Minibinder design against a cupin domain-containing protein

The target is a cupin domain-containing protein from Puniceicoccales.

Target sequence: MDAPSLIHLLKLESLPDEGGFFRRVHTHPQTVPGTDRPLSTCIYYLVTGDGFSAMHRVDAEETFHFHAGDPVEMLQLHPTGLGEKIRLGSDPTAGELPFAAVTAGTWQGCRLAPGGSAGYALFTTTVSPGFVWKGFELGSRAVLASEWPEWTEDITALTRH

Starting binder sequence: NIEEKKKEAIRLMKELGGEEAEQAKTKLFFVMKYSGVEMSEAEAKDFEEFLDKMIAELKELLQ

Backbone model:
Amino acid sequence: MDAPSLIHLLKLESLPDEGGFFRRVHTHPQTVPGTDRPLSTCIYYLVTGDGFSAMHRVDAEETFHFHAGDPVEMLQLHPTGLGEKIRLGSDPTAGELPFAAVTAGTWQGCRLAPGGSAGYALFTTTVSPGFVWKGFELGSRAVLASEWPEWTEDITALTRH
Amino acid sequence: NIEEKKKEAIRLMKELGGEEAEQAKTKLFFVMKYSGVEMSEAEAKDFEEFLDKMIAELKELLQ
């Protein structure tokens, strides 16, 4: 199965001339008590080699579930001041995990790992409680590098400014 | 209305060019990532407010 077939069959959308293909596929029918916020939202996410998910944070937990393709490298920068890199994929013997959780308030970015043969990675990701734009913040390269200086190279690779 | 605002943001981003356009592309990536065809009224309002802020920022940069 190749990326063009997945884009077509899963009815994925993207920006013109940008990487990354998405479609929201599930909204939990119940809401957080006292709000209009769904208990969760879920998307298909196809990572391709011509782009990356820039460093950002949300006010909710996002879980990533790997389904197919090449490994993805994810950077997480925690409010504690600690950072970590996670390799998402299908081969635990190569240190690849099929699942990652990004806790609320953790900065996260990801890109396709080099050297793979498929040229894509397919995920489902769930945000709990459901995604809202008020809770979204794009990371600043300068601010993140100042707070996590040992991760400066990785931050630079996952930011555009 | 959301679709019209998305198209406006893309148009303004293409007019900017250069480094400022790259910052706009980053925001538009997440606009596409979290777009959906099935939104509640509250979700749509939240999304429109984000798009309005982004469009205002783009217009300011073009001035």

All structures and binding outcomes here are computed predictions, and none has been measured in an experiment.

1. The first design makes the binder mutation Met32→Lys, and predicted affinity decreases, so the starting design remains the incumbent. Met32, on helix 2, lies against the target's Ser14, Leu15 and Phe22. Lysine keeps Leu15 and forms a salt bridge with target Glu13, but leaves the other two, while binder Lys25 loses its salt bridge to target Glu18. The new charge pair apparently does not repay the lost packing.

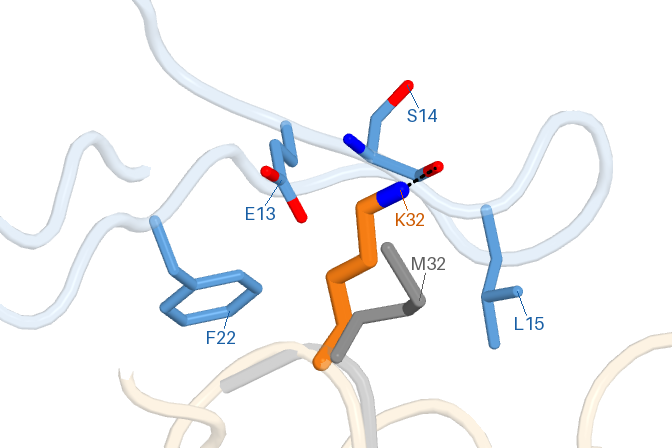
Met32→Lys, with the old side chain gray, the new one orange, and target Glu13, Ser14, Leu15 and Phe22 blue. The close-ups each come from a single predicted structure, whose polar contacts are dashed; the discussion ignores those that don't recur across predictions.

2. Gln23→Ser/Met32→Leu, both on helix 2, is expected to give a weaker binder. In the incumbent, Gln23 touches target His161, which serine may be too short to reach. Leucine remains hydrophobic, but its branched shape may fit target Leu15 and Phe22 less well than flexible methionine. The design cannot be placed reliably on the target, so either mutation could be responsible.

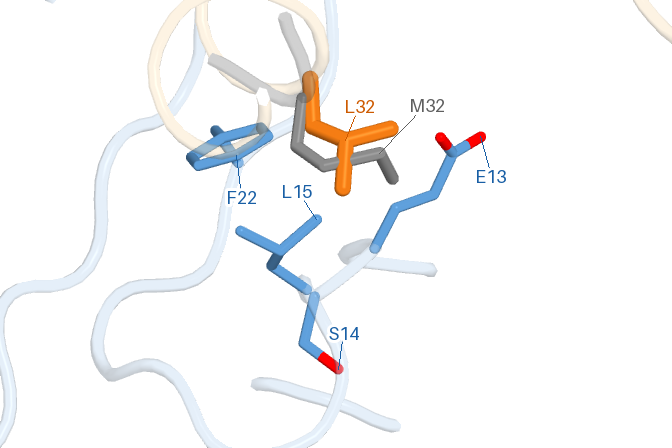
Met32→Leu beside target Glu13, Ser14, Leu15 and Phe22.

3. With Lys25→Glu/Leu28→Ala on helix 2, predicted affinity decreases. Binder Lys25 pairs with target Glu18, and binder Leu28 rests against target Leu15. The new complex is uncertain, but chemistry suggests two costs: glutamate puts like charges together, and alanine covers less hydrophobic surface.

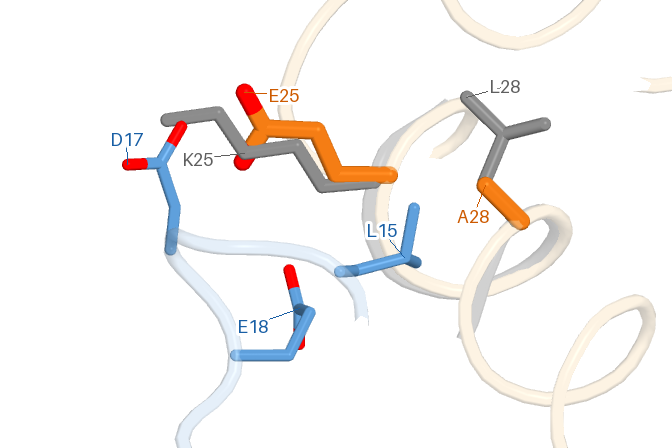
Lys25→Glu/Leu28→Ala with target Leu15, Asp17 and Glu18.

4. Glu19→Asp/Lys33→Arg/Asp46→Tyr is expected to bind far more weakly. On helix 2, the incumbent's Glu19 only grazes target His161, whereas its Lys33 lies along target Phe22, Ile43 and Tyr45 and forms a salt bridge with Glu62. On helix 3, its Asp46 hydrogen-bonds to the target backbone at Trp133 and Lys134. Bulkier side chains could disrupt either polar anchor, though no dependable arrangement emerges to show this.

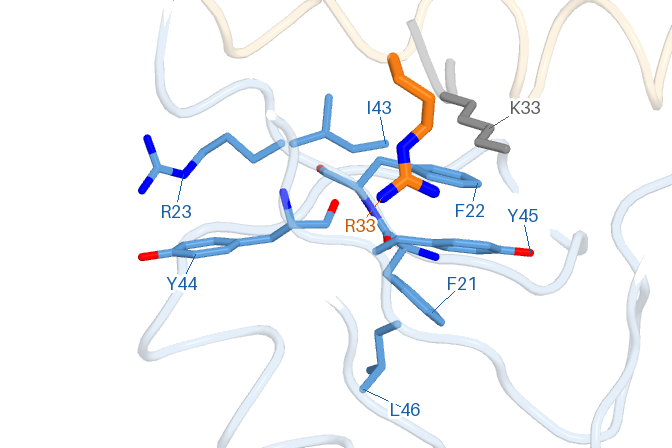
Lys33→Arg, overlaid on the incumbent's pose, near target Phe22, Ile43 and Tyr45.

5. Leu28→Lys/Phe29→Tyr, at adjacent helix 2 positions, lowers predicted affinity. Binder Leu28 covers target Leu15, and binder Phe29 sits among target Phe22, Tyr45, Phe52 and Ser53. Burying an added charge or hydroxyl there may be costly, but the modelled complex is too uncertain to tell which matters.

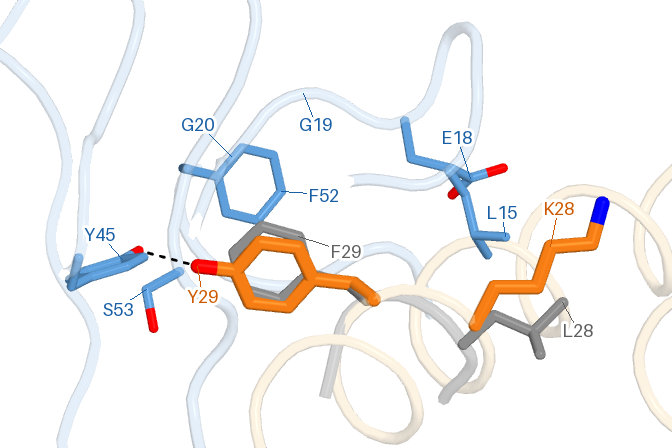
Leu28→Lys/Phe29→Tyr with target Leu15, Glu18, Tyr45, Phe52 and Ser53.

6. The single mutation Glu22→Arg is expected to make a weaker binder. This helix 2 glutamate makes only marginal contact with target Arg160, and the new design has no well-defined placement, so contacts explain little. One possibility is that a longer-range attraction becomes repulsion between two arginines.

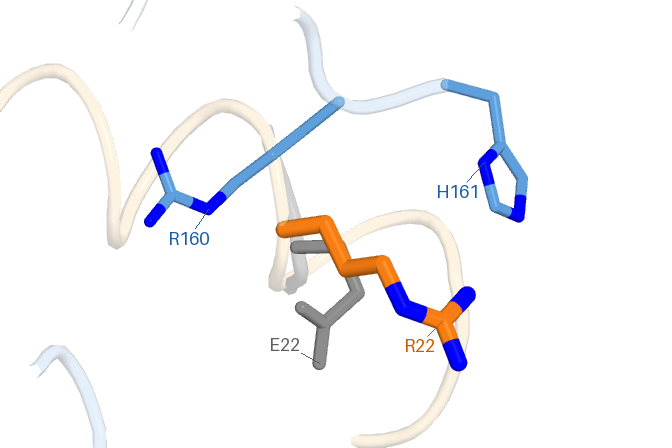
Glu22→Arg near target Arg160 and His161.

7. With Phe50→Met/Glu60→Lys on helix 3, predicted affinity increases greatly, and this design becomes the incumbent. Met50 keeps phenylalanine's contact with target Trp133 but loses Phe136, while binder position 60 has no stable target contact before or after. On helix 2, Lys25 trades its salt bridge for contact with target Leu15 and a hydrogen bond to the Pro16 backbone. Binder Thr26 switches its hydrogen bond from target Arg160 to Glu18. These exchanges do not clearly explain so large a gain, and neither mutation can be credited alone.

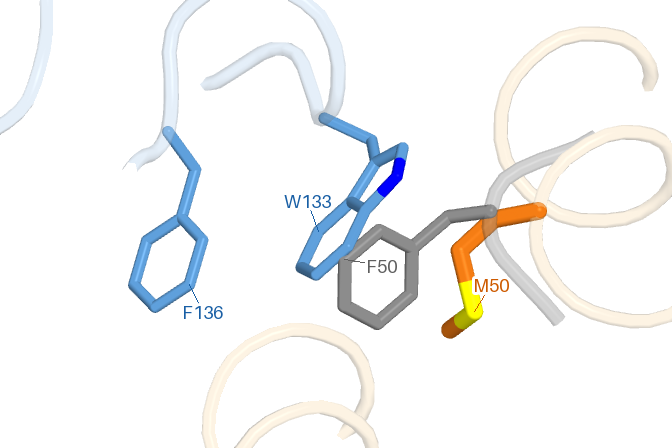
Phe50→Met with target Trp133 and Phe136.

8. Val37→Thr is expected to give a stronger binder and is carried forward. The residue sits in the loop between helices 2 and 3, where valine brushes target Arg24 and threonine instead brushes Glu13. A similarly sized side chain with a hydroxyl may suit these polar neighbours better. The gain could also be indirect, since binder Gln23, Lys27 and Phe29 pick up target Leu138, Phe136 and Gly20, respectively, as some other contacts lapse.

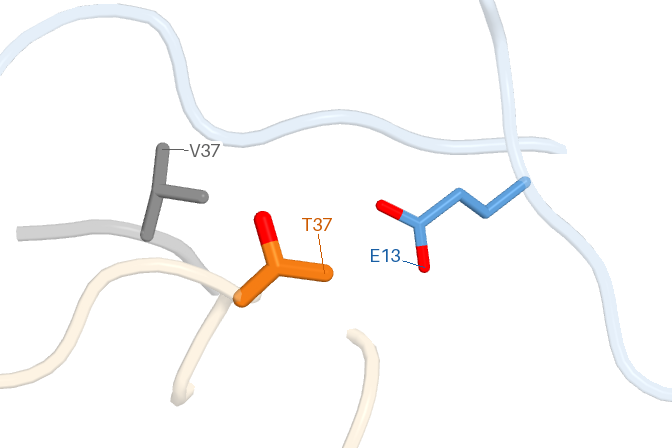
Val37→Thr beside target Glu13.

9. Glu22→Ala/Lys53→Glu leaves predicted affinity essentially unchanged, and the incumbent stays. Binder Ala22 still touches target His161 but loses glutamate's hydrogen bond to it. On helix 3, Glu53 contacts target Trp133 as lysine does. Binder Thr37 gains a hydrogen bond to target Glu13, so the changes may offset one another or simply matter little.

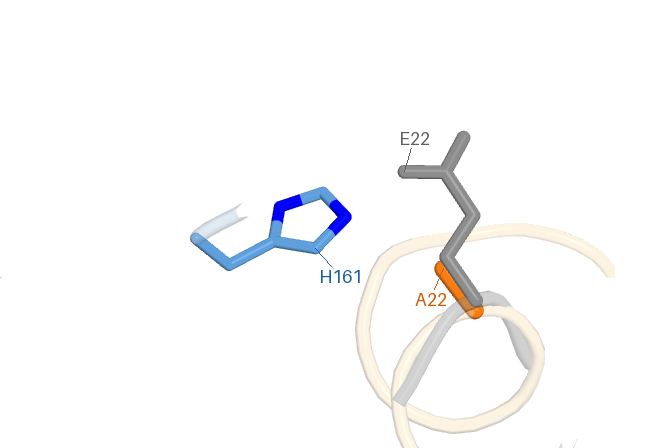
Glu22→Ala beside target His161.

10. For Lys25→Phe/Lys27→Phe/Asp46→Tyr, predicted affinity decreases sharply. The incumbent's Lys25 hydrogen-bonds to the backbone of target Pro16, its Lys27 lies against target Trp133 and Phe136, and its Asp46 hydrogen-bonds to that same tryptophan. The aromatic replacements probably sacrifice polar bonds and crowd the interface, although their placement is unresolved. Both designs containing Asp46→Tyr fare badly, but neither isolates it.

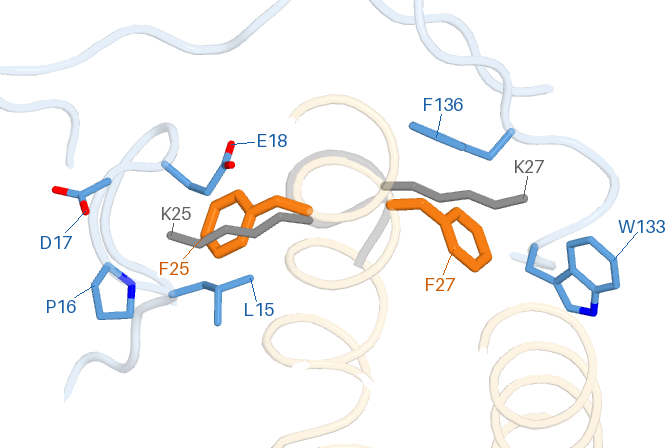
Lys25→Phe/Lys27→Phe, overlaid on the incumbent's pose, with target Leu15, Pro16, Glu18, Trp133 and Phe136.

11. Val31→Phe/Ser40→Thr/Met50→Phe raises predicted affinity and becomes the incumbent. On helix 2, Val31 touches target Phe131, whereas Phe31 reaches Trp133 as well, plausibly filling this aromatic patch better. In the loop, Thr40 makes faint contact with target Thr27 and Pro38, where serine has no lasting partner. Binder position 50 regains its original phenylalanine and still meets target Trp133. Methionine there thus seems dispensable, though the three effects cannot be separated.

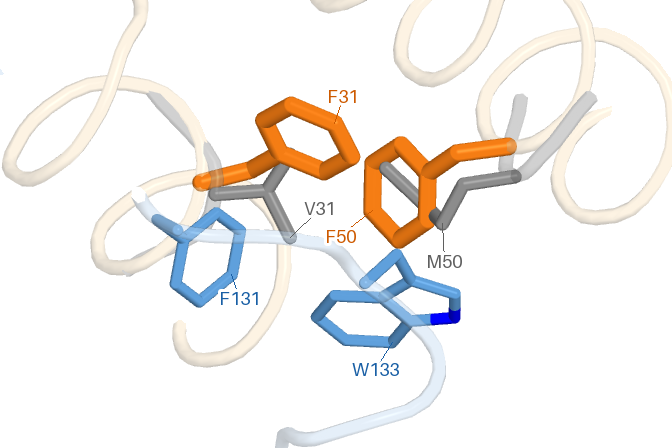
Val31→Phe/Met50→Phe with target Phe131 and Trp133.

12. Ile10→Val/Ala42→Lys/Phe50→Ile is expected to be a much weaker binder. Each position keeps its target partner: Val10 on helix 1 skims Leu15, while Lys42 and Ile50 on helix 3 touch Asp36 and Trp133, respectively. Elsewhere, binder Thr37 loses target Glu13, and binder Asp46 loses its hydrogen bond to the target Trp133 backbone. A shift of helix 3 might be responsible, since the mutated residues' own contacts do not explain the drop.

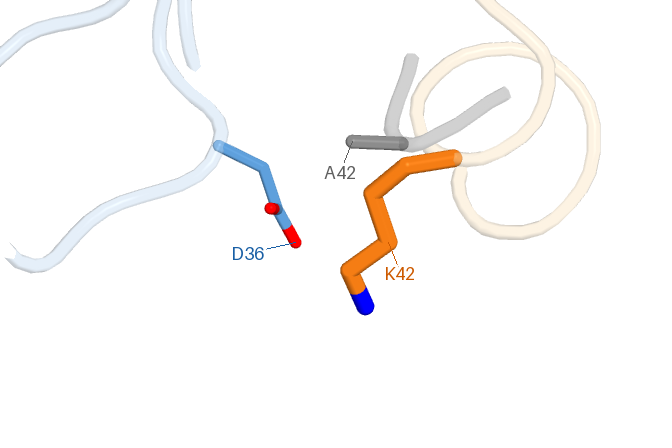
Ala42→Lys beside target Asp36.

13. With Met32→Val/Phe50→Lys, predicted affinity falls steeply. The incumbent's Met32 and Phe50 rest on the rings of target Phe22 and Trp133, respectively. Valine is shorter and less favorable in a helix, and lysine replaces a broad hydrophobic face with a charged chain. Either could loosen the fit, but there is no trustworthy model of the new contacts.

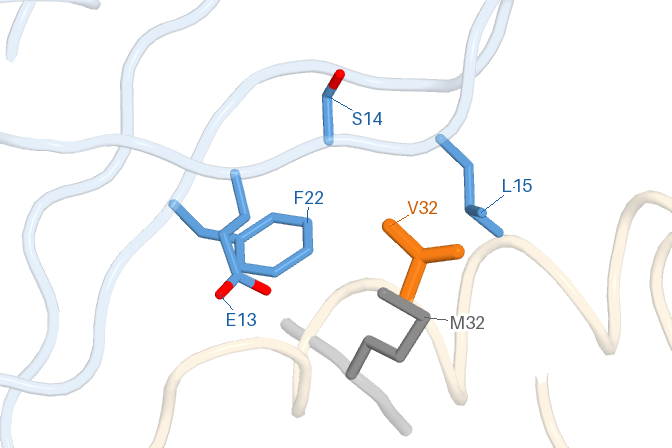
Met32→Val, overlaid on the incumbent's pose, near target Glu13, Ser14, Leu15 and Phe22.

14. Ile10→Met is expected to bind about as well as the incumbent and is not adopted. Isoleucine on helix 1 only just reaches target Leu15, and methionine makes no persistent target contact. The position appears peripheral to the interface.

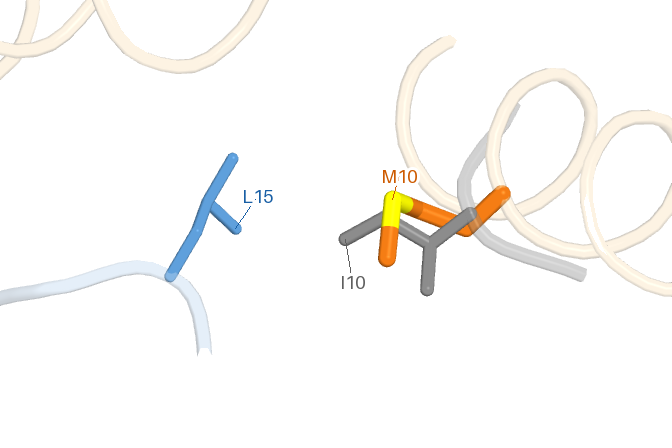
Ile10→Met near target Leu15.

15. Lys27→Phe/Phe29→Ile/Phe30→Val, all on helix 2, brings a large decrease in predicted affinity. In the incumbent, Lys27 contacts target Trp133 and Leu138. Binder Phe29 fits against target Leu15, Glu18, Gly19 and Phe22, and binder Phe30 against target Ala54, His56 and Phe136. The new binding mode is unclear, but smaller branched residues likely leave gaps where the rings sit, and the added ring at 27 may crowd its neighbours.

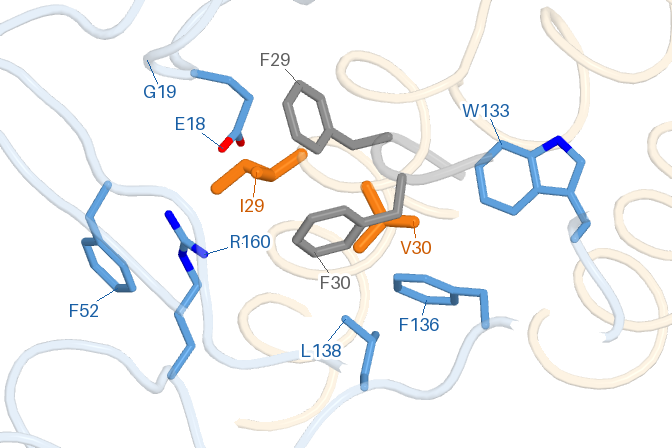
Phe29→Ile/Phe30→Val with target Glu18, Gly19, Phe52, Trp133, Phe136 and Leu138.

16. Glu22→Lys/Met32→Gly/Glu43→Ala is expected to weaken binding greatly. The original side chains supply a hydrogen bond to target His161, contact with target Phe22 and, from helix 3, a salt bridge to target Arg24. Glycine has no side chain and tends to destabilize helices, and alanine cannot pair with arginine. Several losses may add up, though the prediction settles on no reliable complex.

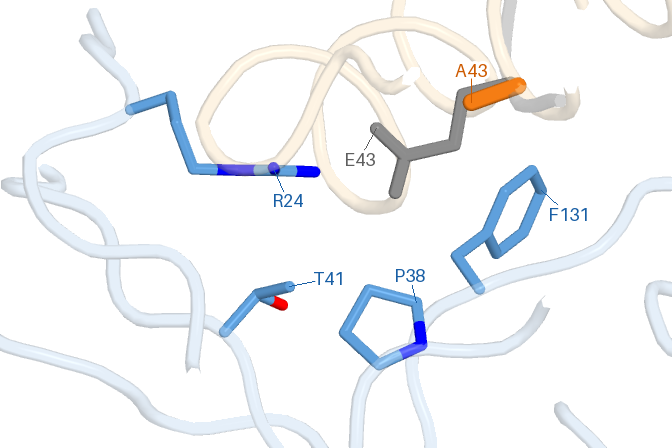
Glu43→Ala, overlaid on the incumbent's pose, with target Arg24, Pro38, Thr41 and Phe131.

17. With Thr26→Tyr/Lys33→Met on helix 2, predicted affinity decreases greatly. Tyr26 touches target Glu18, Leu138 and Arg160, and hydrogen-bonds to Arg160 where threonine bonds to Glu18. Met33 keeps target Phe22 and Tyr45 but loses Ile43 and the salt bridge to Glu62. Depriving that glutamate of its charged partner is a plausible cause, though the bulky tyrosine may contribute.

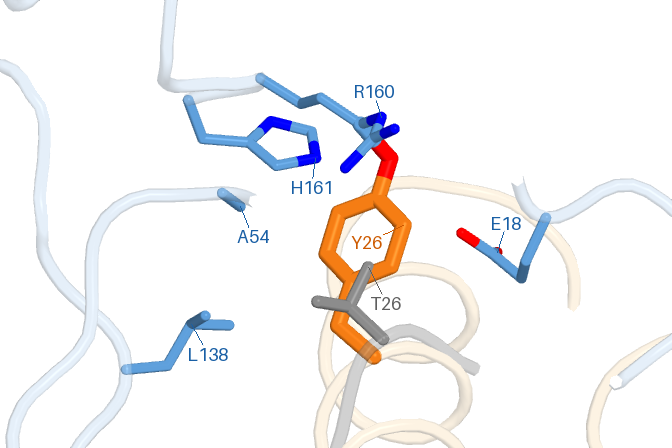
Thr26→Tyr with target Glu18, Ala54, Leu138, Arg160 and His161.

The best design overall is design 11, which is expected to be a far stronger binder than the start. It carries Val31→Phe/Val37→Thr/Ser40→Thr/Glu60→Lys, and its interface is predicted with confidence.

Final binder sequence: NIEEKKKEAIRLMKELGGEEAEQAKTKLFFFMKYSGTEMTEAEAKDFEEFLDKMIAELKKLLQ

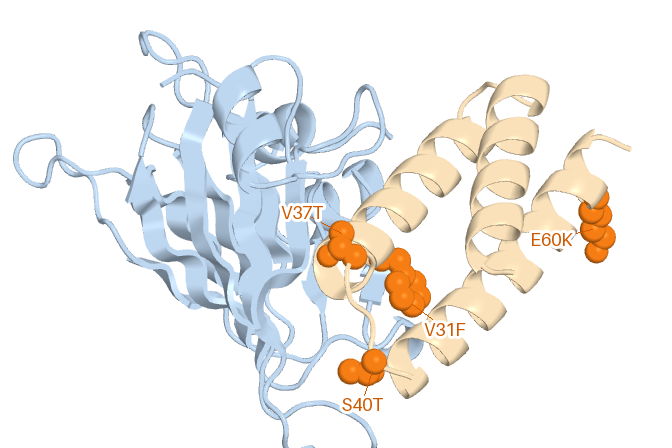
The final complex, with the target pale blue, the binder pale orange, and side chains that differ from the start as orange spheres.

Against this target, the predictions favor a binder whose helix 2 presents large hydrophobic side chains. Phe29 and Met32 meet target Phe22, Leu28 covers target Leu15, Phe30 meets target His56 and Phe136, and Phe31 spans target Phe131 and Trp133. Beside them, binder Lys33 and Tyr34 combine packing with polar bonds to target Glu62, although the case for Tyr34 rests on contacts alone. Binder Lys25 and Thr26 add hydrogen bonds to target Pro16 and Glu18.

Outside that helix, the predictions prefer threonine to valine at loop position 37, the only gain traced to a single mutation. On helix 3, they favor keeping acidic Glu43 for target Arg24, Asp46 for the target Trp133 backbone, and phenylalanine or methionine at 50 against that tryptophan. Binder Lys60 accompanies a large gain but has no evident interface role.

The predictions disfavor lysine at binder position 32 and arginine at 22. With less certainty, because the mutations come in combinations, they also argue against shrinking the residues at 29, 30 and 32, or replacing Lys25, Lys33, Glu43 or Asp46 with side chains unlikely to preserve their polar bonds.